Changes to a nanobody against a bacterial DNA polymerase beta domain-containing protein region

The target is a region of a DNA polymerase beta domain-containing protein from bacteria.

Target sequence: MKTFNEIKKRLSEQKPILLKKYKVNRLGIFGSYVRGDQHQSSDLDVLIDYEDAPSLITLIELEYYLSEIVGVKVDLVTNKGIKPQLKDSIIKEVVYV

Starting nanobody, numbered sequentially along the chain: QVQLQESGGGLVAAGGSLRLSCAASGNTSSINKLGWYRQAPGKERELVASIFLLGLINYADSVKGRFTISRDNAKNTVYLAMASLKPEDTAVYYCAAMVFKFRGGSFSGGSAYEYWGQGTQVTVSS

Folding the sequences together gives this model.
Amino acid sequence: MKTFNEIKKRLSEQKPILLKKYKVNRLGIFGSYVRGDQHQSSDLDVLIDYEDAPSLITLIELEYYLSEIVGVKVDLVTNKGIKPQLKDSIIKEVVYV
Amino acid sequence: QVQLQESGGGLVAAGGSLRLSCAASGNTSSINKLGWYRQAPGKERELVASIFLLGLINYADSVKGRFTISRDNAKNTVYLAMASLKPEDTAVYYCAAMVFKFRGGSFSGGSAYEYWGQGTQVTVSS
Repeated sequence: MKTFNEIKKRLSEQKPILLKKYKVNRLGIFGSYVRGDQHQSSDLDVLIDYEDAPSLITLIELEYYLSEIVGVKVDLVTNKGIKPQLKDSIIKEVVYV
Repeated sequence: QVQLQESGGGLVAAGGSLRLSCAASGNTSSINKLGWYRQAPGKERELVASIFLLGLINYADSVKGRFTISRDNAKNTVYLAMASLKPEDTAVYYCAAMVFKFRGGSFSGGSAYEYWGQGTQVTVSS
């Protein structure tokens, strides 16, 4: 299992291409990896923010792409797609890279 | 269904170059990702390079700067240009395609079908 610092580094390296090609202007981690209670099968929760909403196909490809980059399954969540009841807790814990 | 056929493997001296090809047939318009994987004797299969429908490309750290993945959509073919080859690159190279299975509009719950070629041997002599 990659360390949290290793995951942060790999994700941070993607910021320029995601901004330039897809207008993704922020990238964050939340959930079990931030809290330190992840296990072998845990997904990595990744939050993205954007200026213009990406297409569904773009989001799916980004999710698979980021999964390959970090070596664990990424669960990609958009800022505008956060369920209202979860918004405060996610924003409170998110670690932007 | 997607069928994949690799070609271009062979024996090459260290420092040499090879170009692998993977021709895709069948339902090729549904392919979301094409990739090259390799498996050396006694080792697990590992990703070498991948190219996504919308243009994102990923390389394994061990091949960055030496290998280039590219795609010719008109021929439904993906290529792996391998330069500065090392004995450590010796492996069977497999082409793989991923087709995202998408029902009910789920963004994060999507499954994917994986299709694999039979592999082509690359041997790099010292």

All structures and binding changes described here come from computer prediction, not from laboratory measurement.

1. What does G110D, in the binder's CDR3, do to the starting design? Predicted binding is unchanged. The backbone of Gly110 hydrogen-bonds to the target's Tyr64, whereas Asp110 finds no lasting partner, and the binder's Phe107 picks up a contact with target Glu63. The backbone bond seems dispensable, or its loss is offset. The starting design remains the template, the design on which the next changes are made.

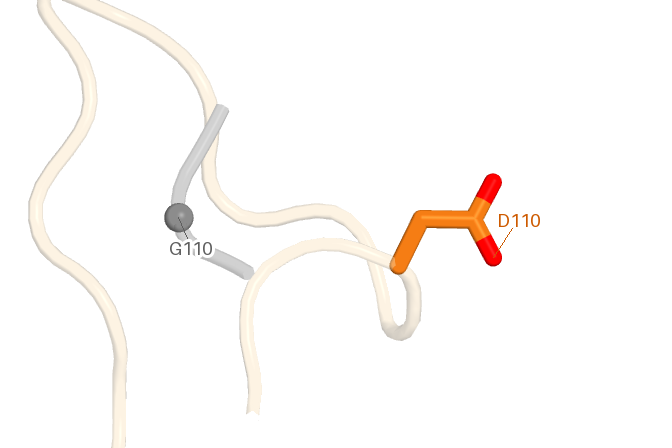
G110D, with the old binder laid onto the new pose and no target residue near enough to draw; in the close-ups, old side chains are gray, new ones orange and target residues blue. Here and below, any dashes link polar atoms that lie close in one sampled model; the text counts only contacts that most of the models share.

2. How do S50E and F52H fare together in CDR2? Predicted affinity is far lower, and neither change is kept. In the template, Ser50 hydrogen-bonds to target Glu68, and Phe52 lies against target Glu61, Tyr64, Tyr65 and Glu68. The variant cannot be placed on the target with confidence, so any explanation is tentative. Glu50 would bring a negative charge close to Glu68, and His52 would offer a smaller, more polar ring to the tyrosines. Either could be responsible.

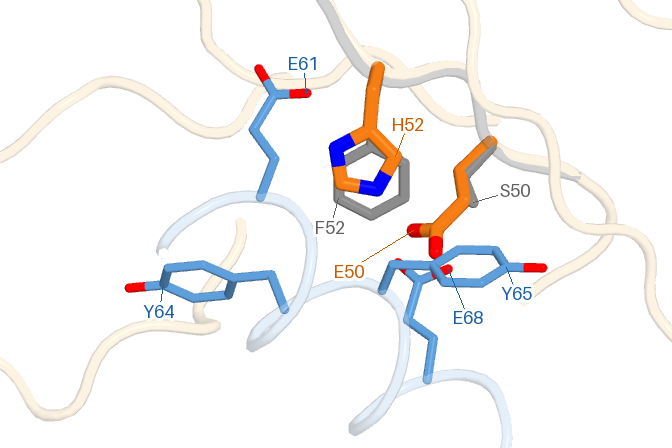
S50E and F52H, laid onto the earlier design's pose, beside target Glu61, Tyr64, Tyr65 and Glu68.

3. And F52Y on its own? This leaves predicted binding unchanged. Tyr52 keeps the ring's packing against target Glu61, Tyr64 and Tyr65, while its contact with Glu68 becomes a hydrogen bond. The site evidently accepts a hydroxyl, but the new bond may only repay the cost of taking polar groups out of water. The template keeps Phe52.

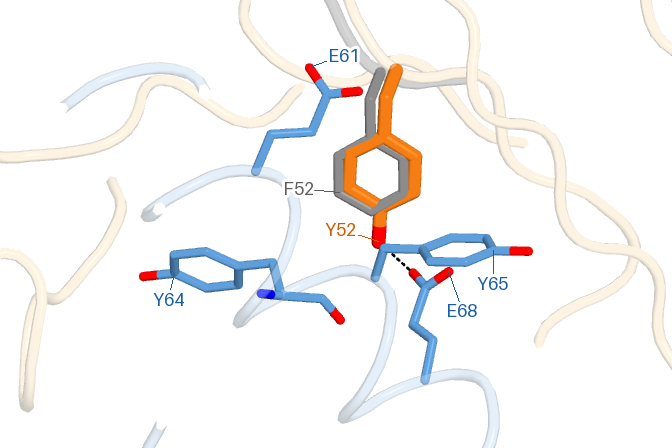
F52Y among target Glu61, Tyr64, Tyr65 and Glu68.

4. What happens with L53P and L54F, neighbours in CDR2? Predicted binding is reduced. Both leucines hydrogen-bond through their backbones to target Glu61, and Leu54 also rests against Thr58 and Glu61. Pro53 still touches Glu61 but has no backbone NH to donate. Phe54 instead lies against target Tyr22 and makes a backbone bond to Lys21, while the binder's Asn32 gains a hydrogen bond and packing with Glu61. Losing the loop's backbone bonds to Glu61 is a plausible cause, though the changes cannot be judged separately. Both are dropped.

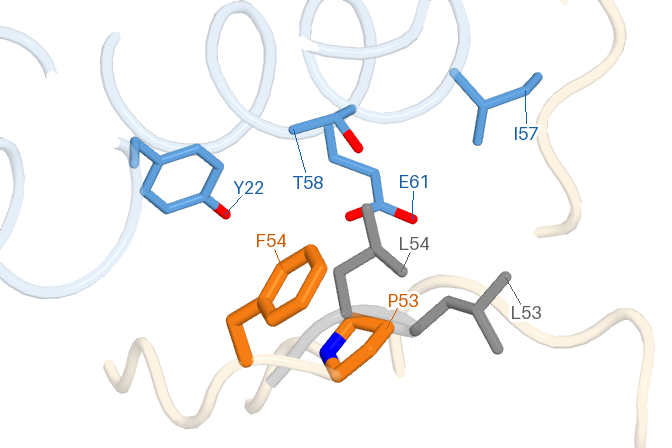
L53P and L54F near target Tyr22, Ile57, Thr58 and Glu61.

5. What is the effect of N58F, further along CDR2? Predicted affinity is higher. Asn58 hydrogen-bonds to target Glu68 and touches Ile69. Phe58 gives up that bond and packs against both residues, and the binder's framework residue Leu47 now meets Glu68 as well. Covering Ile69 and the nonpolar stem of the glutamate with a ring appears to be worth more than the amide's hydrogen bond. This variant becomes the template.

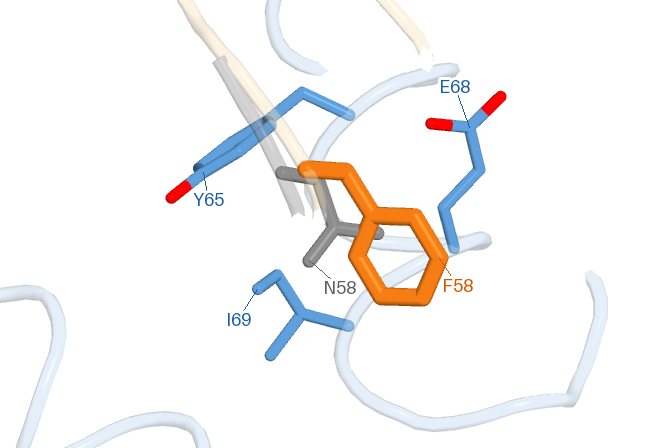
N58F beside target Tyr65, Glu68 and Ile69.

6. How does the new template respond to F52Y with L54S? Predicted binding is improved, and both changes are carried forward. Tyr52 retains the packing of Phe52 and adds hydrogen bonds to target Glu68 and the backbone of Tyr65. Where Leu54 lay against target Thr58 and Glu61, Ser54 hydrogen-bonds to Tyr22 and Glu61, and its backbone bonds to Lys21 rather than Glu61. The binder's Leu56 also reaches Lys21, while the backbone bonds from binder Leu53 to Glu61 and from Gly110 to Tyr64 disappear. F52Y alone made no difference earlier, which hints that a small polar residue at 54 matters, but the template differed then and L54S has no variant of its own.

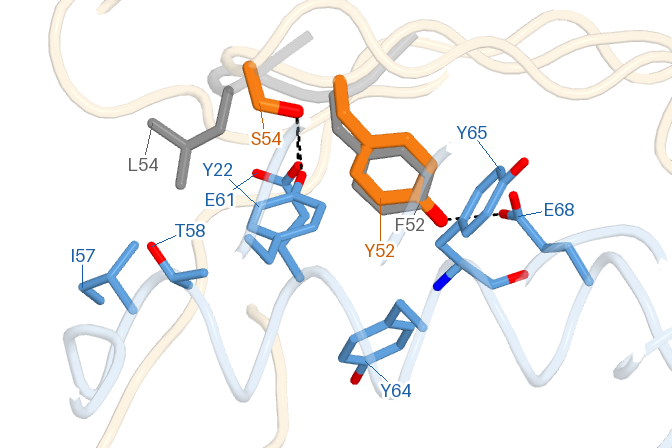
F52Y and L54S with target Tyr22, Ile57, Thr58, Glu61, Tyr64, Tyr65 and Glu68.

7. What comes of F107V in CDR3? Predicted affinity stays about level. Phe107 covers a hydrophobic patch formed by the target's Leu56, Leu59, Ile60 and Leu76, of which the shorter valine reaches only Leu59. The binder's Phe100 also loses touch with target Ile57. Extensive as the ring's packing looks, it seems to contribute little. The template is left as it is.

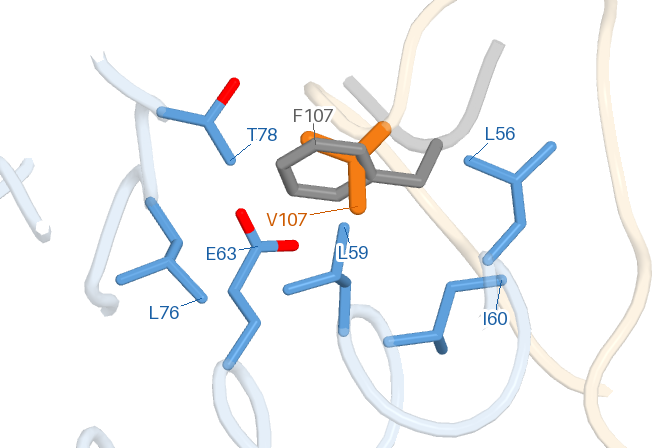
F107V near target Leu56, Leu59, Ile60, Glu63, Leu76 and Thr78.

8. What about S50H, back in CDR2? Predicted binding is sharply reduced, so Ser50 stays. The serine's hydrogen bond to target Glu68 is lost, and the histidine only grazes that residue. Both variants that enlarge position 50 fare very poorly, and this one isolates the position. The likely reading is that the site needs a small side chain with a hydroxyl placed to meet Glu68.

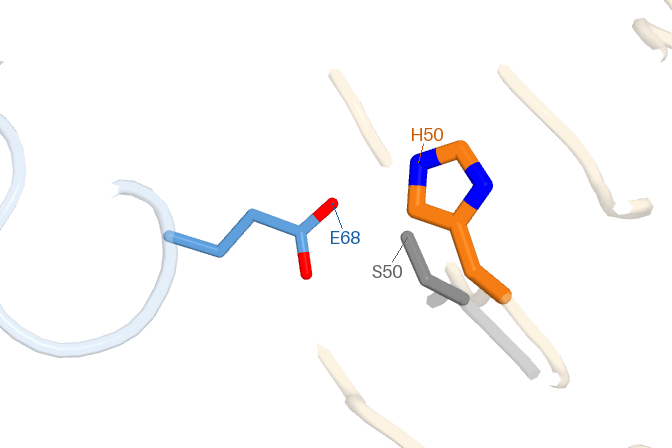
S50H next to target Glu68.

9. How does F107E, which puts a charge in CDR3, compare with the template? Predicted binding is unchanged. Glu107 makes no stable contact with the target's leucine and isoleucine patch, and the binder's Phe102 loses target Ile60. A carboxylate is poorly suited to such a surface and presumably stays in water. That this costs nothing evident supports a minor role for position 107. The change is not adopted.

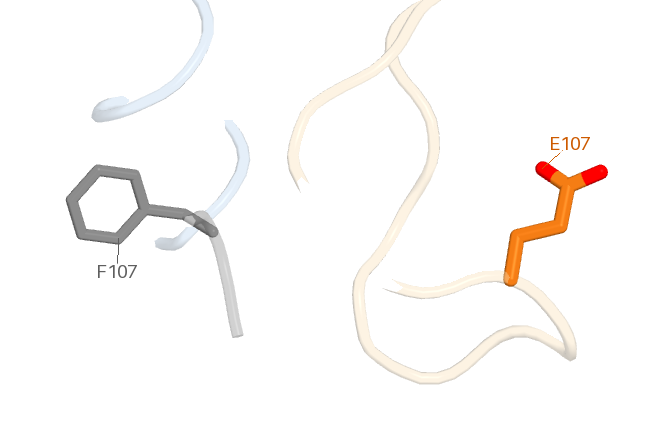
F107E, with the old binder laid onto the new pose and no target residue close enough to show.

10. What if F102V and F107D are made together in CDR3? Again, predicted affinity is about the same. Phe102 lies against the target's Leu56 and Ile60, whereas Val102 touches its Leu56 and Ile57. Asp107 leaves the hydrophobic patch, and the binder's Phe100 loses target Ile57. Since both rings can go at once, this stretch of the loop probably does not anchor the complex. The template stands.

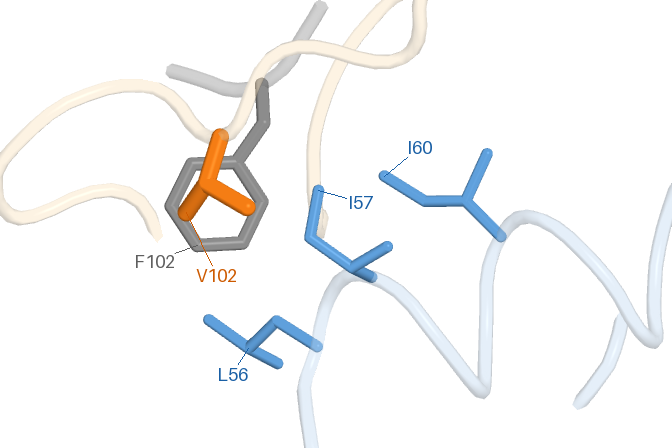
F102V beside target Leu56, Ile57 and Ile60.

11. Where do M98W and S111V, also in CDR3, leave the design? Predicted binding is unchanged, and neither is kept. Met98 packs against target Tyr64, but the bulkier tryptophan only brushes it, and Val111 loses the faint contact that Ser111 had with the same ring. Elsewhere, binder Tyr52 gains a hydrogen bond to the backbone of Tyr64, the Ser54 backbone bonds to target Glu61, and Phe100 loses target Ile57. The added bulk brings no added packing, and the small gains and losses may cancel.

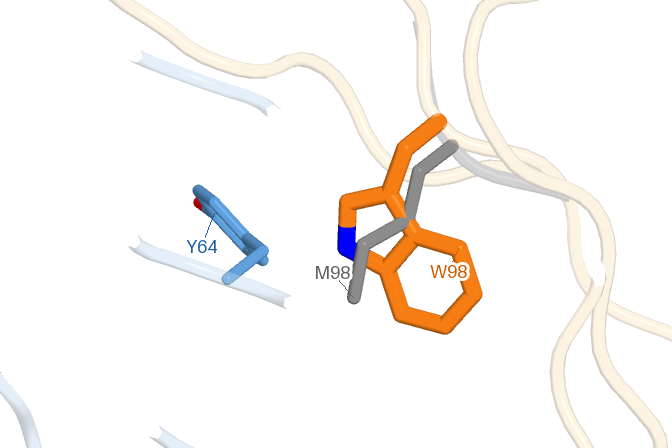
M98W next to target Tyr64.

12. What does I57M do in the binder's CDR2? It makes no appreciable difference to predicted affinity. Isoleucine and methionine alike make only glancing contact with target Tyr65. The side chain seems to lie at the margin of the interface, where trading one hydrophobic residue for another matters little. The template keeps its isoleucine.

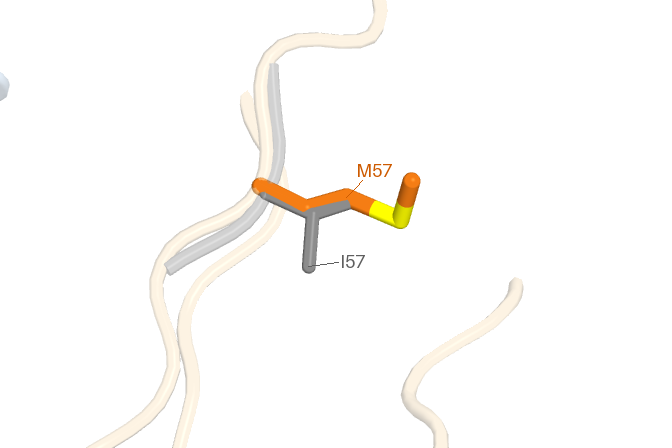
I57M, with no target residue near enough to be drawn.

13. What follows from F58Y in CDR2 and F100Y in CDR3, each adding a hydroxyl to a ring? Predicted affinity is lower, and the template keeps both phenylalanines. Tyr58 packs against target Glu68 and Ile69 just as Phe58 does. Tyr100 holds on to target Ile60, Glu61 and Tyr64 but loses Ile57, and binder Tyr52 gains a bond to the backbone of Tyr64. These shifts hardly explain the decline, since the Ile57 contact is lost harmlessly in other variants. Neither new hydroxyl finds a hydrogen-bond partner on the target, so burying one or both may carry a cost.

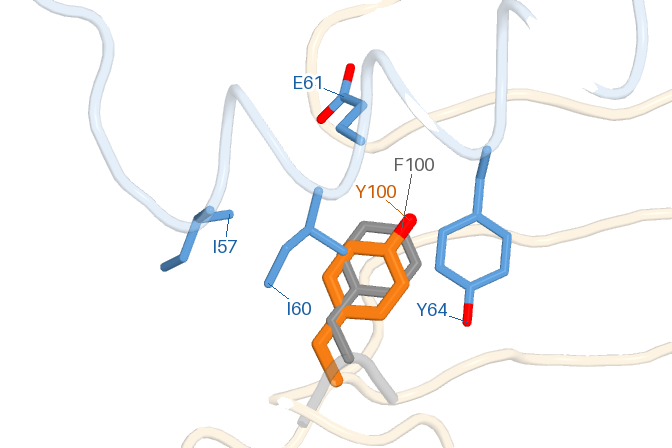
F100Y among target Ile57, Ile60, Glu61 and Tyr64.

14. How does L56F in the binder's CDR2 turn out? Predicted binding is improved. The leucine touches target Ile17, Lys21, Tyr22 and Tyr65. The phenylalanine keeps the two tyrosines and exchanges the others for Thr58, Glu61 and Leu62, apparently filling the space between helices more snugly. Around it, binder Asn32 and the Leu53 backbone hydrogen-bond to Glu61, and the Ser54 backbone switches from Lys21 to Tyr22. Binder Tyr52 loses its bond to the Tyr65 backbone, and Phe100 loses target Ile57. The gain may reflect both the ring's fit and the resettled loop. This variant is the new template.

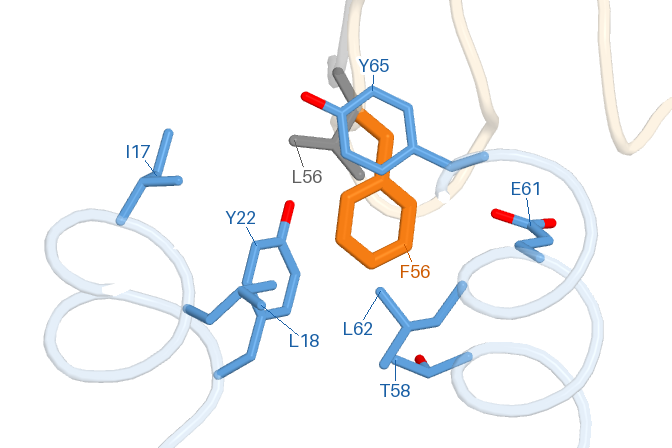
L56F with target Ile17, Leu18, Tyr22, Thr58, Glu61, Leu62 and Tyr65.

15. What do S106Y and G109R bring to CDR3? Predicted affinity is essentially unaltered. Neither original residue has a lasting contact with the target, nor does Tyr106. Arg109, however, forms salt bridges with target Glu63 and Asp75 and hydrogen-bonds to the backbone of Leu76, while the backbone of binder Ser111 bonds to Tyr64. The charges match, but salt bridges on a flexible, probably exposed loop may barely repay the water and freedom given up. Neither change is retained.

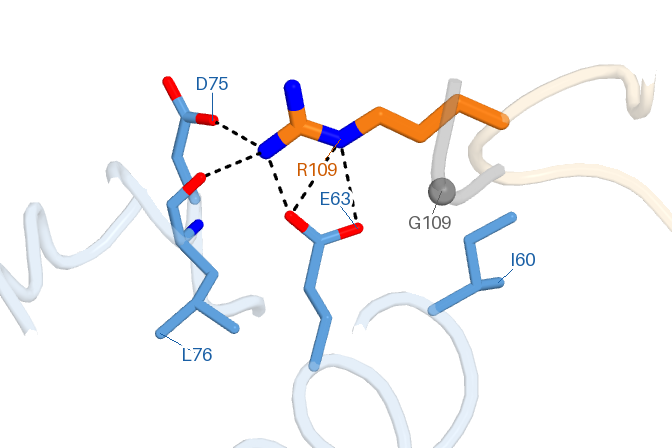
G109R near target Ile60, Glu63, Asp75 and Leu76.

16. And G109Q, with an uncharged side chain at the same position? Predicted binding is unchanged. Unlike the glycine, Gln109 packs against target Glu63 and Tyr64, bonds through its backbone to Glu63, and hydrogen-bonds to the backbone of Val74. As with arginine, new contacts here bring no evident benefit, perhaps because a long side chain must be immobilized to make them. Gly109 stays.

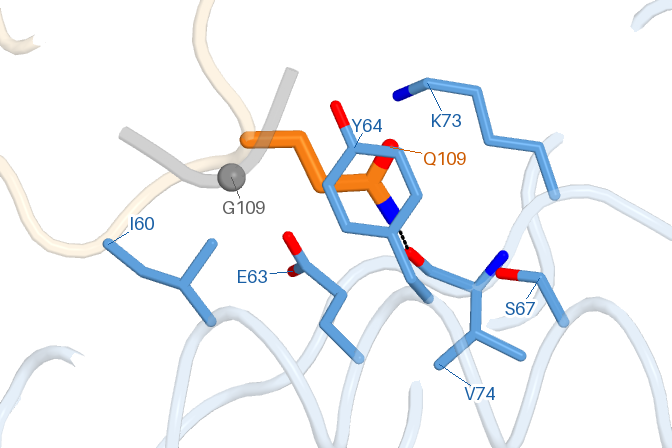
G109Q beside target Ile60, Glu63, Tyr64, Ser67, Lys73 and Val74.

17. What is the result of F102L in CDR3? Predicted affinity holds about steady. In this template Phe102 touches only the target's Ile57, while leucine reaches its Leu56, Ile57 and Ile60. An aliphatic side chain suits that surface, but as with valine earlier, the choice of hydrophobic residue seems to matter little. The change is not carried forward.

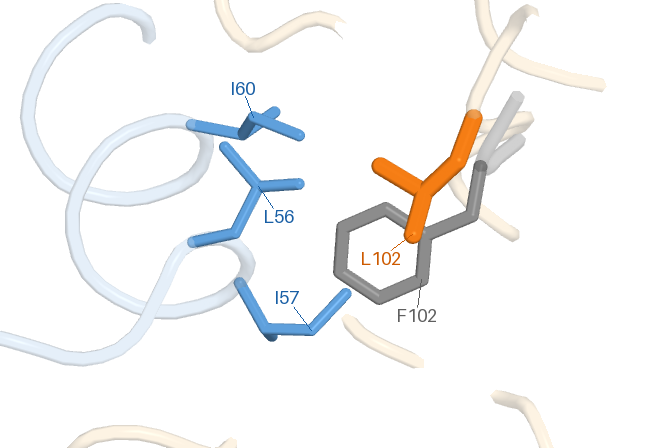
F102L beside target Leu56, Ile57 and Ile60.

The best design overall is variant 14, which carries F52Y, L54S, L56F and N58F, all in CDR2. Its predicted affinity is far higher than that of the starting design, and its interface is modelled with confidence.

Final sequence: QVQLQESGGGLVAAGGSLRLSCAASGNTSSINKLGWYRQAPGKERELVASIYLSGFIFYADSVKGRFTISRDNAKNTVYLAMASLKPEDTAVYYCAAMVFKFRGGSFSGGSAYEYWGQGTQVTVSS

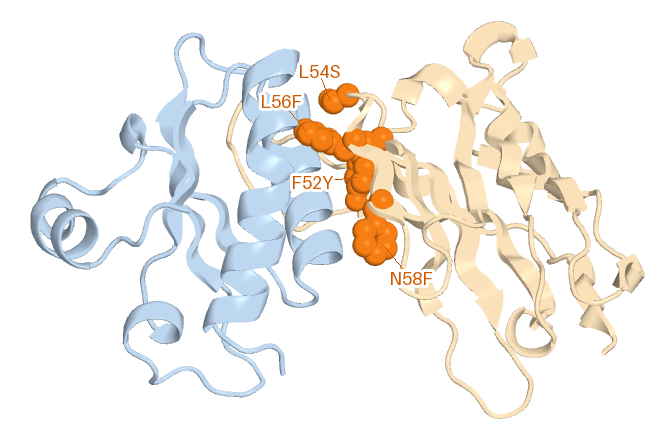
The whole final complex, with the target pale blue, the binder pale orange and the side chains that differ from the start as orange spheres.

What does this target want from a binder? The predictions favor a close fit between CDR2 and the helical face bearing target Glu61, Tyr64, Tyr65, Glu68 and Ile69. They favor phenylalanine at binder position 56, against target Tyr22, Leu62 and Tyr65, and at 58, over Glu68 and Ile69. Position 52 takes either phenylalanine or tyrosine, with tyrosine favored in combination with serine at 54.

The two target glutamates are met by polar partners. Glu68 pairs with the binder's Ser50, Lys33 and Tyr52, and Glu61 with Asn32, Ser54 and the backbone at 53 and 54. Binder Met98 and Phe100 cover target Tyr64, and framework Asp61 forms a salt bridge with target Arg10, although the individual worth of these contacts is not established.

Above all, the predictions argue against enlarging Ser50. They also disfavor proline at 53 combined with phenylalanine at 54, and tyrosines at 58 and 100 together. CDR3 positions 102, 107, 109 and 110 tolerate the changes tried, but neither adding nor removing contacts there appreciably shifts predicted binding.